We began with an 85-residue minibinder whose beta strands and neighbouring loops rested against the beta sheet of its target, a lipocalin-like domain-containing protein from an Acidobacteriota bacterium. Every structure and every change in binding described here came from prediction, with nothing measured at the bench.

The target's sequence was: MRKYVFGACLVLAASAFGQGARSADPIFGRWMMDQTRSVNNRNGDHAKFPTQHVRILAPEAGGVRNTLADSPTSSPTYSYAAPFDGKDHPDSRTPGKDQTLAHWHLAPDLIVRLQKTDGKASEWVIYTVSSDGKTFTSISWAPSKPDLQDVQVFTRGN

The starting binder's was: MKKVYVAKSYSFNPDESYKIVKTKKAKVILGDSAEEAAEIAKKNPDVEEIIVIVEPDVDIDETVKKAKELLGDDYEVVVPPQFRK

Co-folded model of the target and the binder:
């Protein structure tokens, strides 16, 4: 379904803001971390982010391609694709490990993800976008420590 | 308007902890039944979005019916298209 969009990426890049403004759910885009509002508290230490992470969410394979880089100029830390079918799929970021991802695209501005390790829930993630479409928030936690959250806030980039 | 999203997990264990997550826009509850989501919503009147993810063998239409009964007209009950019958 998205093969023609993929194959025409250079042409669509020349007209990208028309495509982005008309067809994309608000959660898809290139998102630039706001380090001042982002805190990784998974370990109870309120860790800050020393660089401006970049997150790209794009539609792919009946789901999302989710790409993360540690800075605007670095190579991706990871990039994976997964469908929005609520089923466990192998996590391509961890080949050889028994880790799976399931995704729910509940609304244009809301994605939920569940990671399992050895068949047991190990991480929940919520991705959401503000009503003005300009702020993306990723909130994650382990089921065993739900009060210890990694909160990453991003603003829409170019 | 406040929303309840009802979806299925094909591998979800139901003893998951519930989560109120604050953003600038909304607070979100993650629960495994309409009854538990409604109890949390009563105790947290500033919640705007509730997510209910049920076990595979749970009748999603019954969950929707229960959510409408328990949360009333203040919430729109939404079933994402991939989980509609």
């Amino acid at each position: 379904m998205r093969k023609y969009v993929f194959g025409a990426c250079l042409v669509l890049a020349a007209s990208a803001f028309g495509q982005g403004a008309r067809s994309a759910d608000p959660i898809f885009g290139r998102w630039m971390m706001d380090q001042t509002r982002s805190v990784n508290n998974r370990n109870g230490d309120h860790a800050k982010f020393p660089t401006q992470h970049v997150r790209i969410l794009a539609p792919e394979a009946g789901g999302v391609r989710n790409t993360l880089a540690d800075s605007p100029t670095s190579s991706p830390t990871y990039s994976y694709a997964a469908p929005f079918d609520g089923k466990d799929h192998p996590d391509s970021r961890t080949p050889g490990k028994d880790q799976t991802l399931a995704h729910w695209h509940l609304a244009p501005d809301l994605i939920v993800r569940l990671q399992k390790t050895d068949g047991k829930a190990s991480e929940w993630v919520i991705y959401t976008v503000s009503s003005d479409g300009k702020t993306f928030t990723s909130i994650s936690w382990a089921p065993s420590k739900p009060d210890l959250q990694d909160v990453q806030v991003f603003t829409r980039g170019n | 308007m406040k929303k309840v999203y009802v979806a299925k997990s094909y591998s979800f264990n139901p003893d998951e902890s519930y989560k109120i997550v604050k953003t600038k826009k909304a607070k979100v509850i993650l629960g495994d039944s309409a009854e538990e989501a409604a109890e949390i919503a009563k105790k947290n009147p500033d919640v705007e979005e509730i997510i209910v993810i049920v076990e595979p063998d749970v009748d999603i239409d019954e969950t929707v019916k229960k959510a409408k009964e328990l949360l009333g007209d203040d919430y729109e009950v939404v079933v994402p298209p991939q989980f509609r019958k």

Binder residues Tyr5, Ile51 and Pro80 gathered around the target's Leu106, while Ile53 and Phe83 met its Trp104, and Leu30 lay against its Trp124 and Trp141. The binder's Lys8 made a backbone hydrogen bond to target Trp104, and its Ser11 bonded to target Asp88 and Lys116. Each mutant was built from, and compared with, the best design so far, which I'll call the template.

The first mutant changed binder proline 80 to isoleucine, in a loop where the proline leaned on target Leu106. This was predicted to diminish binding. The mutant could not be placed reliably on the target; perhaps proline's rigid ring had helped shape the loop.

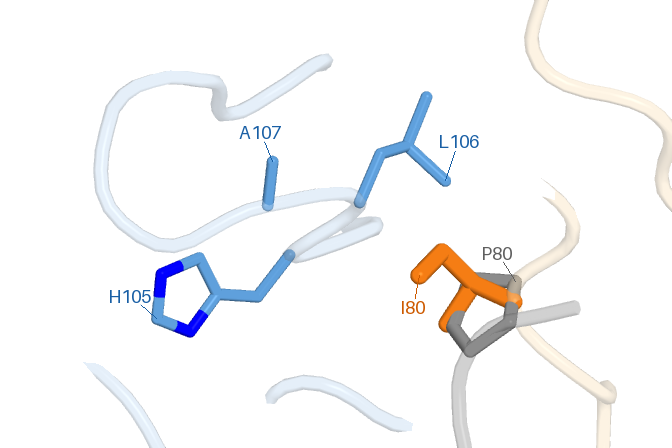
Proline 80 to isoleucine, overlaid on the template's pose, with the old side chain gray, the new one orange, and target His105, Leu106 and Ala107 blue. The close-ups each come from a single predicted structure, whose polar contacts are dashed; the description keeps to bonds found in a majority of the models.

Next came isoleucine 51 to phenylalanine in the fourth strand, with two loop replacements, proline 80 to valine and phenylalanine 83 to valine. On the target, Ile51 had touched Leu106 and Leu110, Pro80 had touched Leu106, and Phe83 had touched Trp104. Together they were predicted to diminish binding. No dependable arrangement emerged, and no single replacement could be blamed.

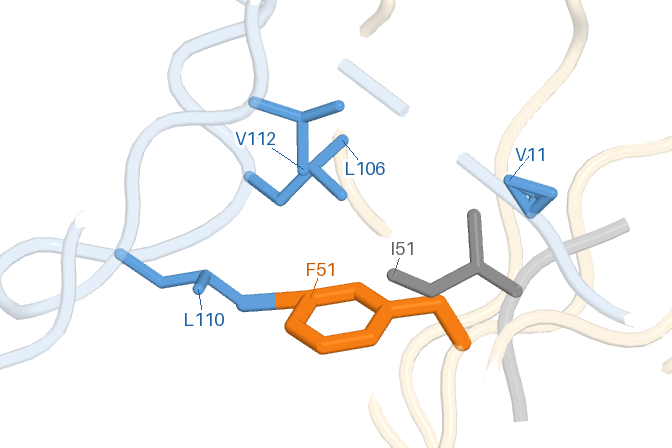
Isoleucine 51 to phenylalanine, with target Val11, Leu106, Leu110 and Val112.

Serine 11 to threonine altered the binder loop residue that hydrogen-bonded to target Asp88 and Lys116. Predicted binding was essentially unchanged, so the template stayed. Threonine kept those bonds and added contact with target Trp104, while binder Ile53 lost target Trp124. The hydroxyl shared by both side chains probably did the same job.

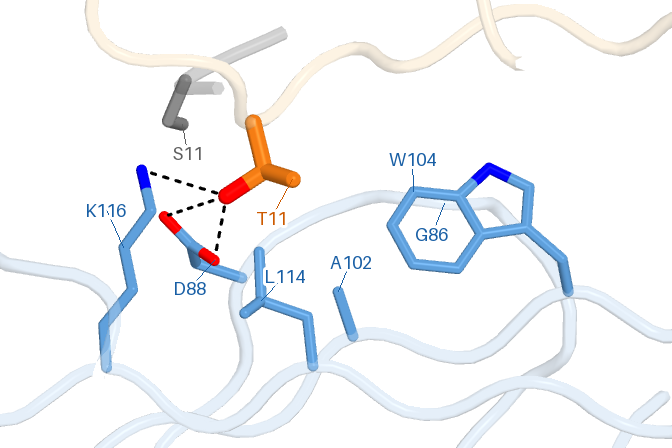
Serine 11 to threonine, near target Asp88, Trp104 and Lys116.

Two loop replacements followed, phenylalanine 12 to leucine and glutamine 82 to asparagine. Phe12 had only grazed target Lys116, as Gln82 had target Phe84 and His105. The pair was predicted to boost binding and became the template. Leu12 now reached target Trp124, which binder Ile53 let go, and Asn82 made no lasting contact. Leucine's hydrophobic packing may have helped, though neither replacement was tested alone.

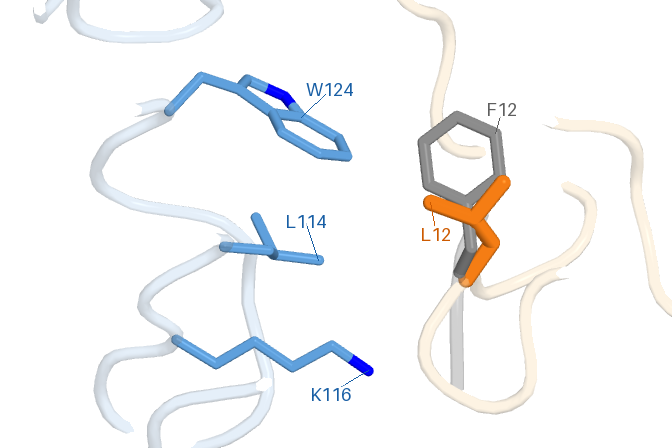
Phenylalanine 12 to leucine, with target Leu114, Lys116 and Trp124.

Another mutant combined lysine 19 to tyrosine, glutamate 49 to phenylalanine and aspartate 61 to glutamate. Lys19, in the second strand, had rested on target Pro146. Glu49, in the fourth, had brushed target Leu110, and Asp61, in the second helix, had no regular partner. This combination was predicted to boost binding, and all three were carried forward. Only Phe49 held a contact, with target Leu110. That packing might have contributed, as might removing a negative charge that had started near target Asp109, but the effects could not be separated.

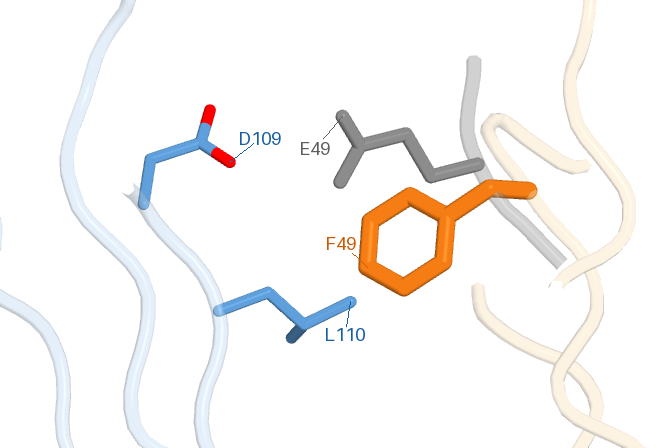
Glutamate 49 to phenylalanine, beside target Asp109 and Leu110.

Glutamate 16 to leucine then came with isoleucine 51 to methionine. The loop residue Glu16 had no consistent target contact, whereas Ile51 sat against target Leu106. The prediction was sharply diminished binding, with no trustworthy placement. Losing the branched isoleucine, a shape well suited to strands, was one possible cause.

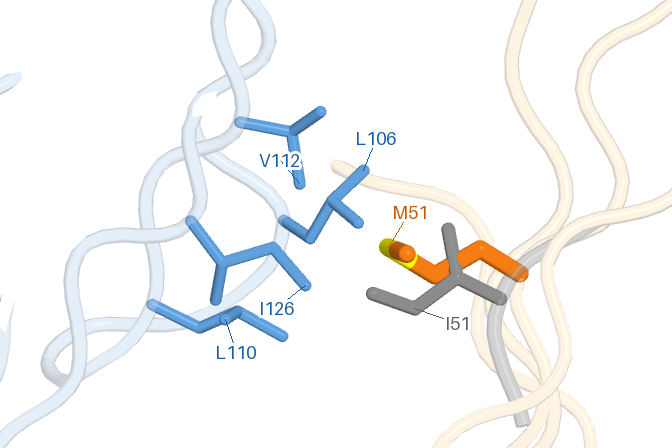
Isoleucine 51 to methionine, with target Leu106, Leu110, Val112 and Ile126.

The next mutant carried tyrosine 5 to aspartate in the first strand, plus tyrosine 18 to histidine and lysine 22 to glycine in the second. Tyr5 had covered target Leu106, Ala107 and Leu110, Tyr18 had met target Trp124 and Pro143, and Lys22 had no stable partner. These were predicted to diminish binding greatly, and the binder's position became uncertain. Putting a charge against a hydrophobic patch, shrinking an aromatic contact and loosening a strand with glycine could each have hurt.

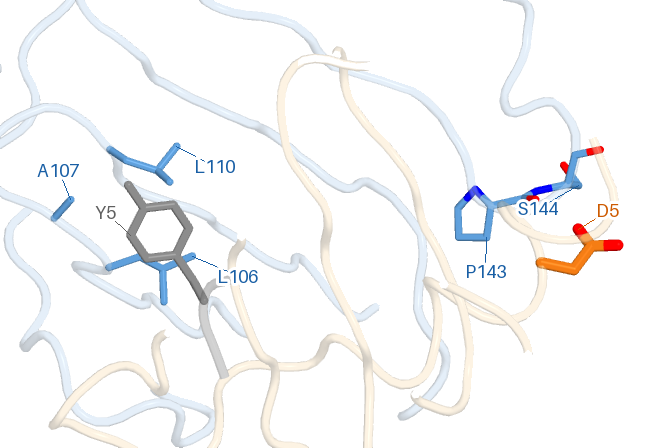
Tyrosine 5 to aspartate, overlaid on the template's pose, near target Leu106, Ala107 and Leu110.

Glutamate 55 to asparagine changed a binder loop residue with no persistent hold on the target. It was predicted to boost binding and joined the template. Asn55 did not engage the target either, but the binder shifted. Its Lys22 gained target Ile139, its Val28 gained Trp141, and its Leu30 traded Trp124 for Pro146. The benefit seemed indirect, and the contacts did not reveal why the binder moved.

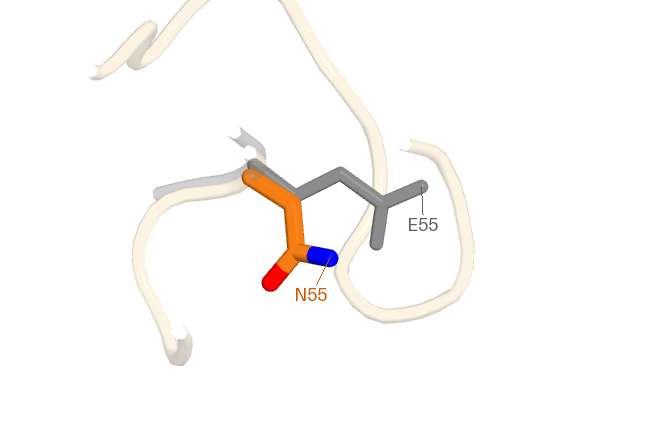
Glutamate 55 to asparagine, with no target residue near enough to draw.

Then came tyrosine 5 to glutamine, where the ring still lay across target Leu106, Ala107 and Leu110. This alone was predicted to diminish binding severely, leaving no convincing placement. Glutamine is neutral, so charge could not be the explanation. As with aspartate, a smaller polar side chain probably failed to cover this nonpolar patch.

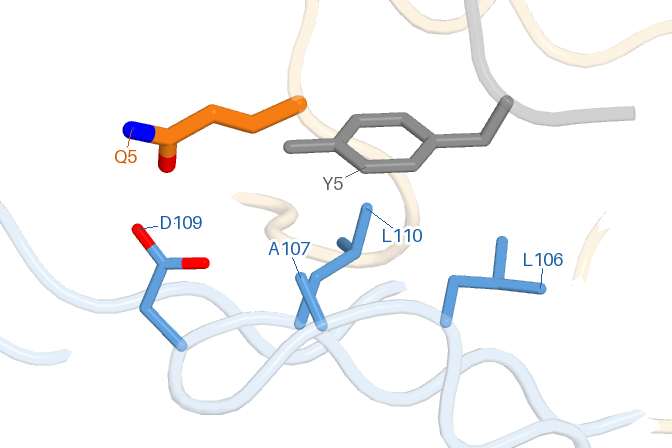
Tyrosine 5 to glutamine, overlaid on the template's pose, with target Leu106, Ala107, Asp109 and Leu110.

Phenylalanine 49 to aspartate replaced the fourth-strand ring that rested on target Leu110. The replacement was predicted to boost binding, and it was kept. Asp49 had no enduring contact, but binder Ile51 gained target Val112, binder Val28 gained Ile139, and binder Lys22 moved from Ile139 to Ile126. The ring was apparently dispensable, and a short side chain may have let the sheets settle together. Nor did a negative charge seem forbidden here, although aspartate was never compared directly with the original glutamate.

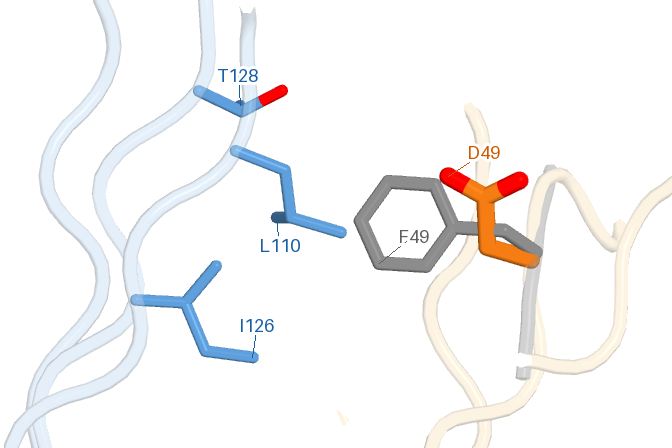
Phenylalanine 49 to aspartate, with target Leu110, Ile126 and Thr128.

With phenylalanine 83 to tryptophan, we returned to a loop residue that by now touched target Phe84, Asp85, Trp104 and Leu106. Binding was predicted to hold about level, and the template kept phenylalanine. Tryptophan met target Asp85, Gly86 and Trp104, suggesting that the site accepted a larger aromatic without rewarding it.

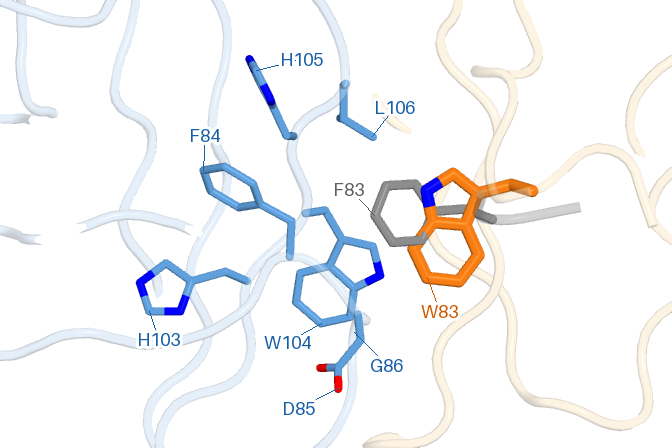
Phenylalanine 83 to tryptophan, near target Phe84, Asp85, Gly86 and Trp104.

Lysine 22 to glycine, alanine 26 to leucine and phenylalanine 83 to histidine arrived together. Lys22 had lain on target Ile126, Ala26 in the third strand on Ile139, and Phe83 on the patch around Trp104. The set was predicted to diminish binding steeply. Gly22 merely skimmed target Gln149, His83 scarcely reached Trp104, and Leu26 met Thr128. The binder also moved: its Tyr19 gained target Trp124, Trp141 and Pro146, while its Tyr18, Ile20 and Val28 lost Trp124, Trp141 and Ile139, respectively. The new packing apparently could not repay the losses, whichever replacement caused them.

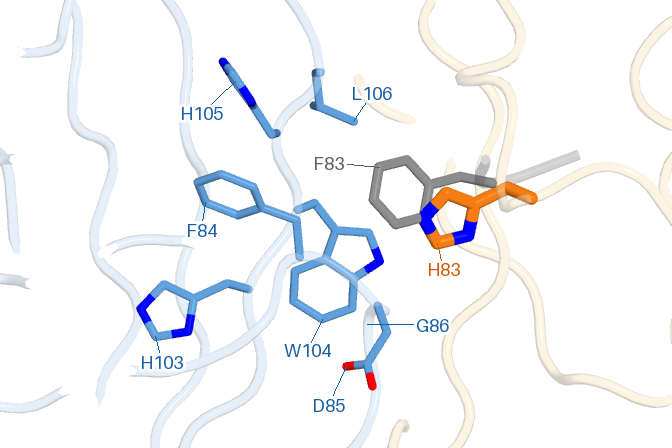
Phenylalanine 83 to histidine, near target Phe84, Asp85, Trp104 and Leu106.

Isoleucine 51 to methionine then appeared by itself, at a strand position touching target Leu106, Leu110 and Val112. Predicted binding was greatly diminished. Methionine retained both leucines but exchanged Val112 for target Ile126. Being hydrophobic was evidently not enough. A preference for isoleucine's compact, branched shape would fit this result and the earlier mutants containing methionine or phenylalanine here.

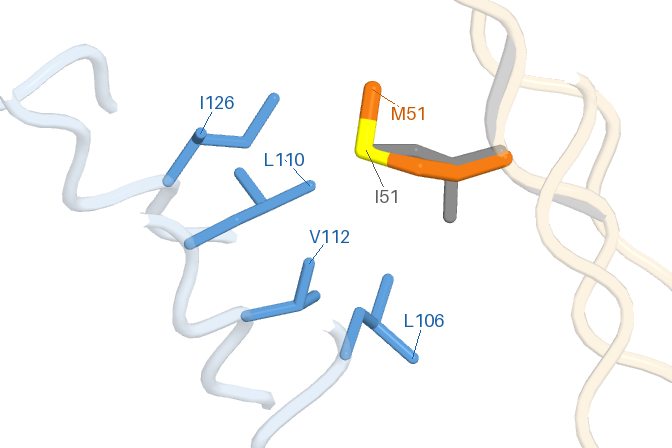
Isoleucine 51 to methionine, among target Leu106, Leu110, Val112 and Ile126.

In the third strand, leucine 30 to tyrosine replaced a side chain nestled against target Trp141 and Pro146. It was predicted to diminish binding. Tyrosine still lay on Trp141 and even hydrogen-bonded to it, but lost Pro146. The added bond probably did not compensate for a poorer nonpolar fit.

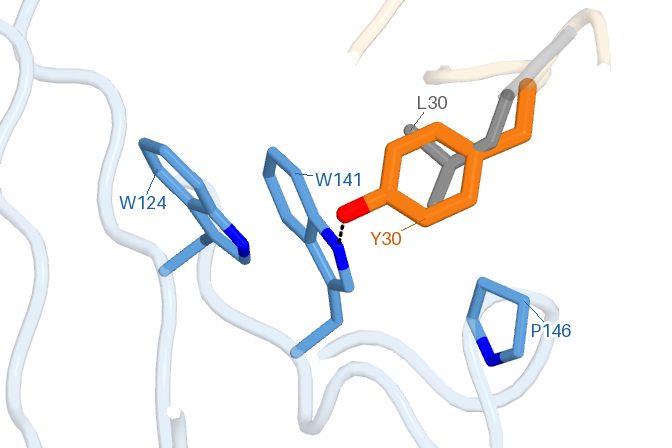
Leucine 30 to tyrosine, with target Trp124, Trp141 and Pro146.

Proline 80 to lysine revisited the loop contact with target Leu106. Here the prediction was diminished binding. Lysine preserved that contact, yet binder Phe83 lost target Phe84. Since the mutants with isoleucine or valine here had also fallen short, proline's likely role was to hold the loop in shape.

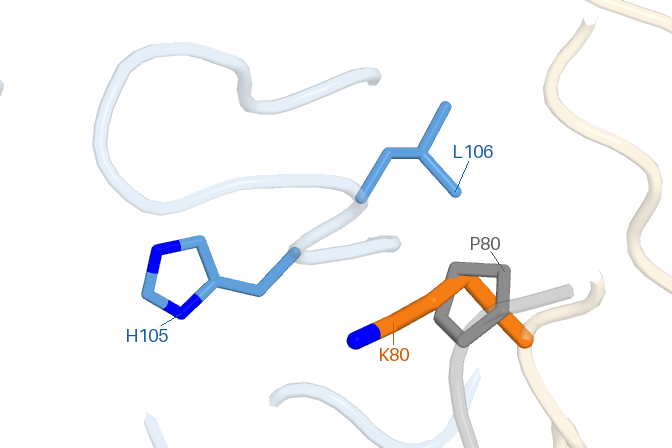
Proline 80 to lysine, beside target His105 and Leu106.

Another mutant joined alanine 7 to valine, in the first strand, with leucine 12 to phenylalanine and phenylalanine 83 to isoleucine. Ala7 had lightly touched target Trp104 and Leu106, Leu12 by then only brushed Leu114 and Lys116, and Phe83 had occupied its patch around Trp104. These replacements were predicted to diminish binding drastically. With no reliable arrangement to inspect, I could only suspect crowding by valine, the return of Phe12, or loss of the ring at position 83.

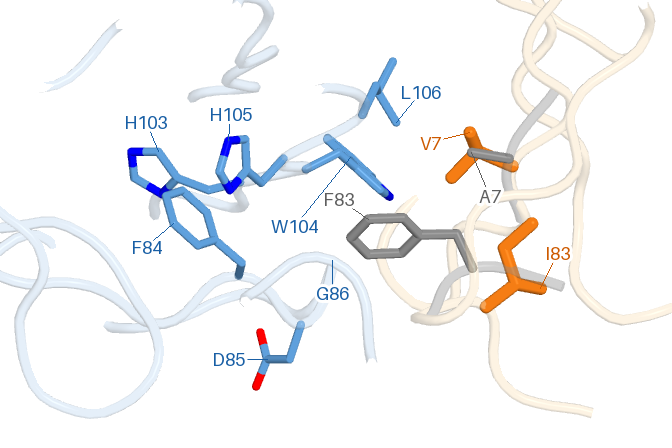
Phenylalanine 83 to isoleucine and alanine 7 to valine, near target Phe84, Trp104 and Leu106.

The best design overall was therefore the template that had acquired Asp49: MKKVYVAKSYSLNPDESYYIVKTKKAKVILGDSAEEAAEIAKKNPDVEDIIVIVNPDVDIEETVKKAKELLGDDYEVVVPPNFRK

Relative to the start, it carried phenylalanine 12 to leucine, lysine 19 to tyrosine, glutamate 49 to aspartate, glutamate 55 to asparagine, aspartate 61 to glutamate and glutamine 82 to asparagine. Together these were predicted to boost binding greatly, with a confidently modelled interface. Yet none was among its main contact residues, which suggested that they helped the rest of the surface sit better.

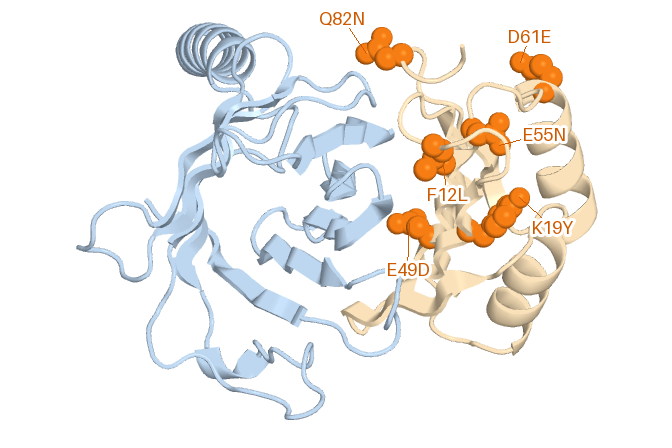
The final complex, with the target pale blue, the binder pale orange, and side chains that differ from the start as orange spheres.

So what did this target want? The predictions favored covering its hydrophobic patch around Leu106 and Leu110 with an aromatic Tyr5, a branched Ile51 and a rigid Pro80. Its Trp104 was met by binder Ile53, a backbone bond from Lys8, and a large aromatic at position 83, either phenylalanine or tryptophan. Its Asp88 and Lys116 accepted serine or threonine at binder position 11. Binder Tyr18, Ile20, Lys22, Ala26, Val28 and Leu30 supplied mostly nonpolar packing across target Trp124, Ile126, Ile139 and Trp141, with leucine preferred over tyrosine at 30. Outside those contacts, the predictions favored aspartate over phenylalanine at binder position 49, and asparagine over glutamate at 55. They argued against smaller polar residues at 5, methionine at 51, replacing the proline at 80 and, less certainly, shrinking the side chain at 83 or putting glycine at 22.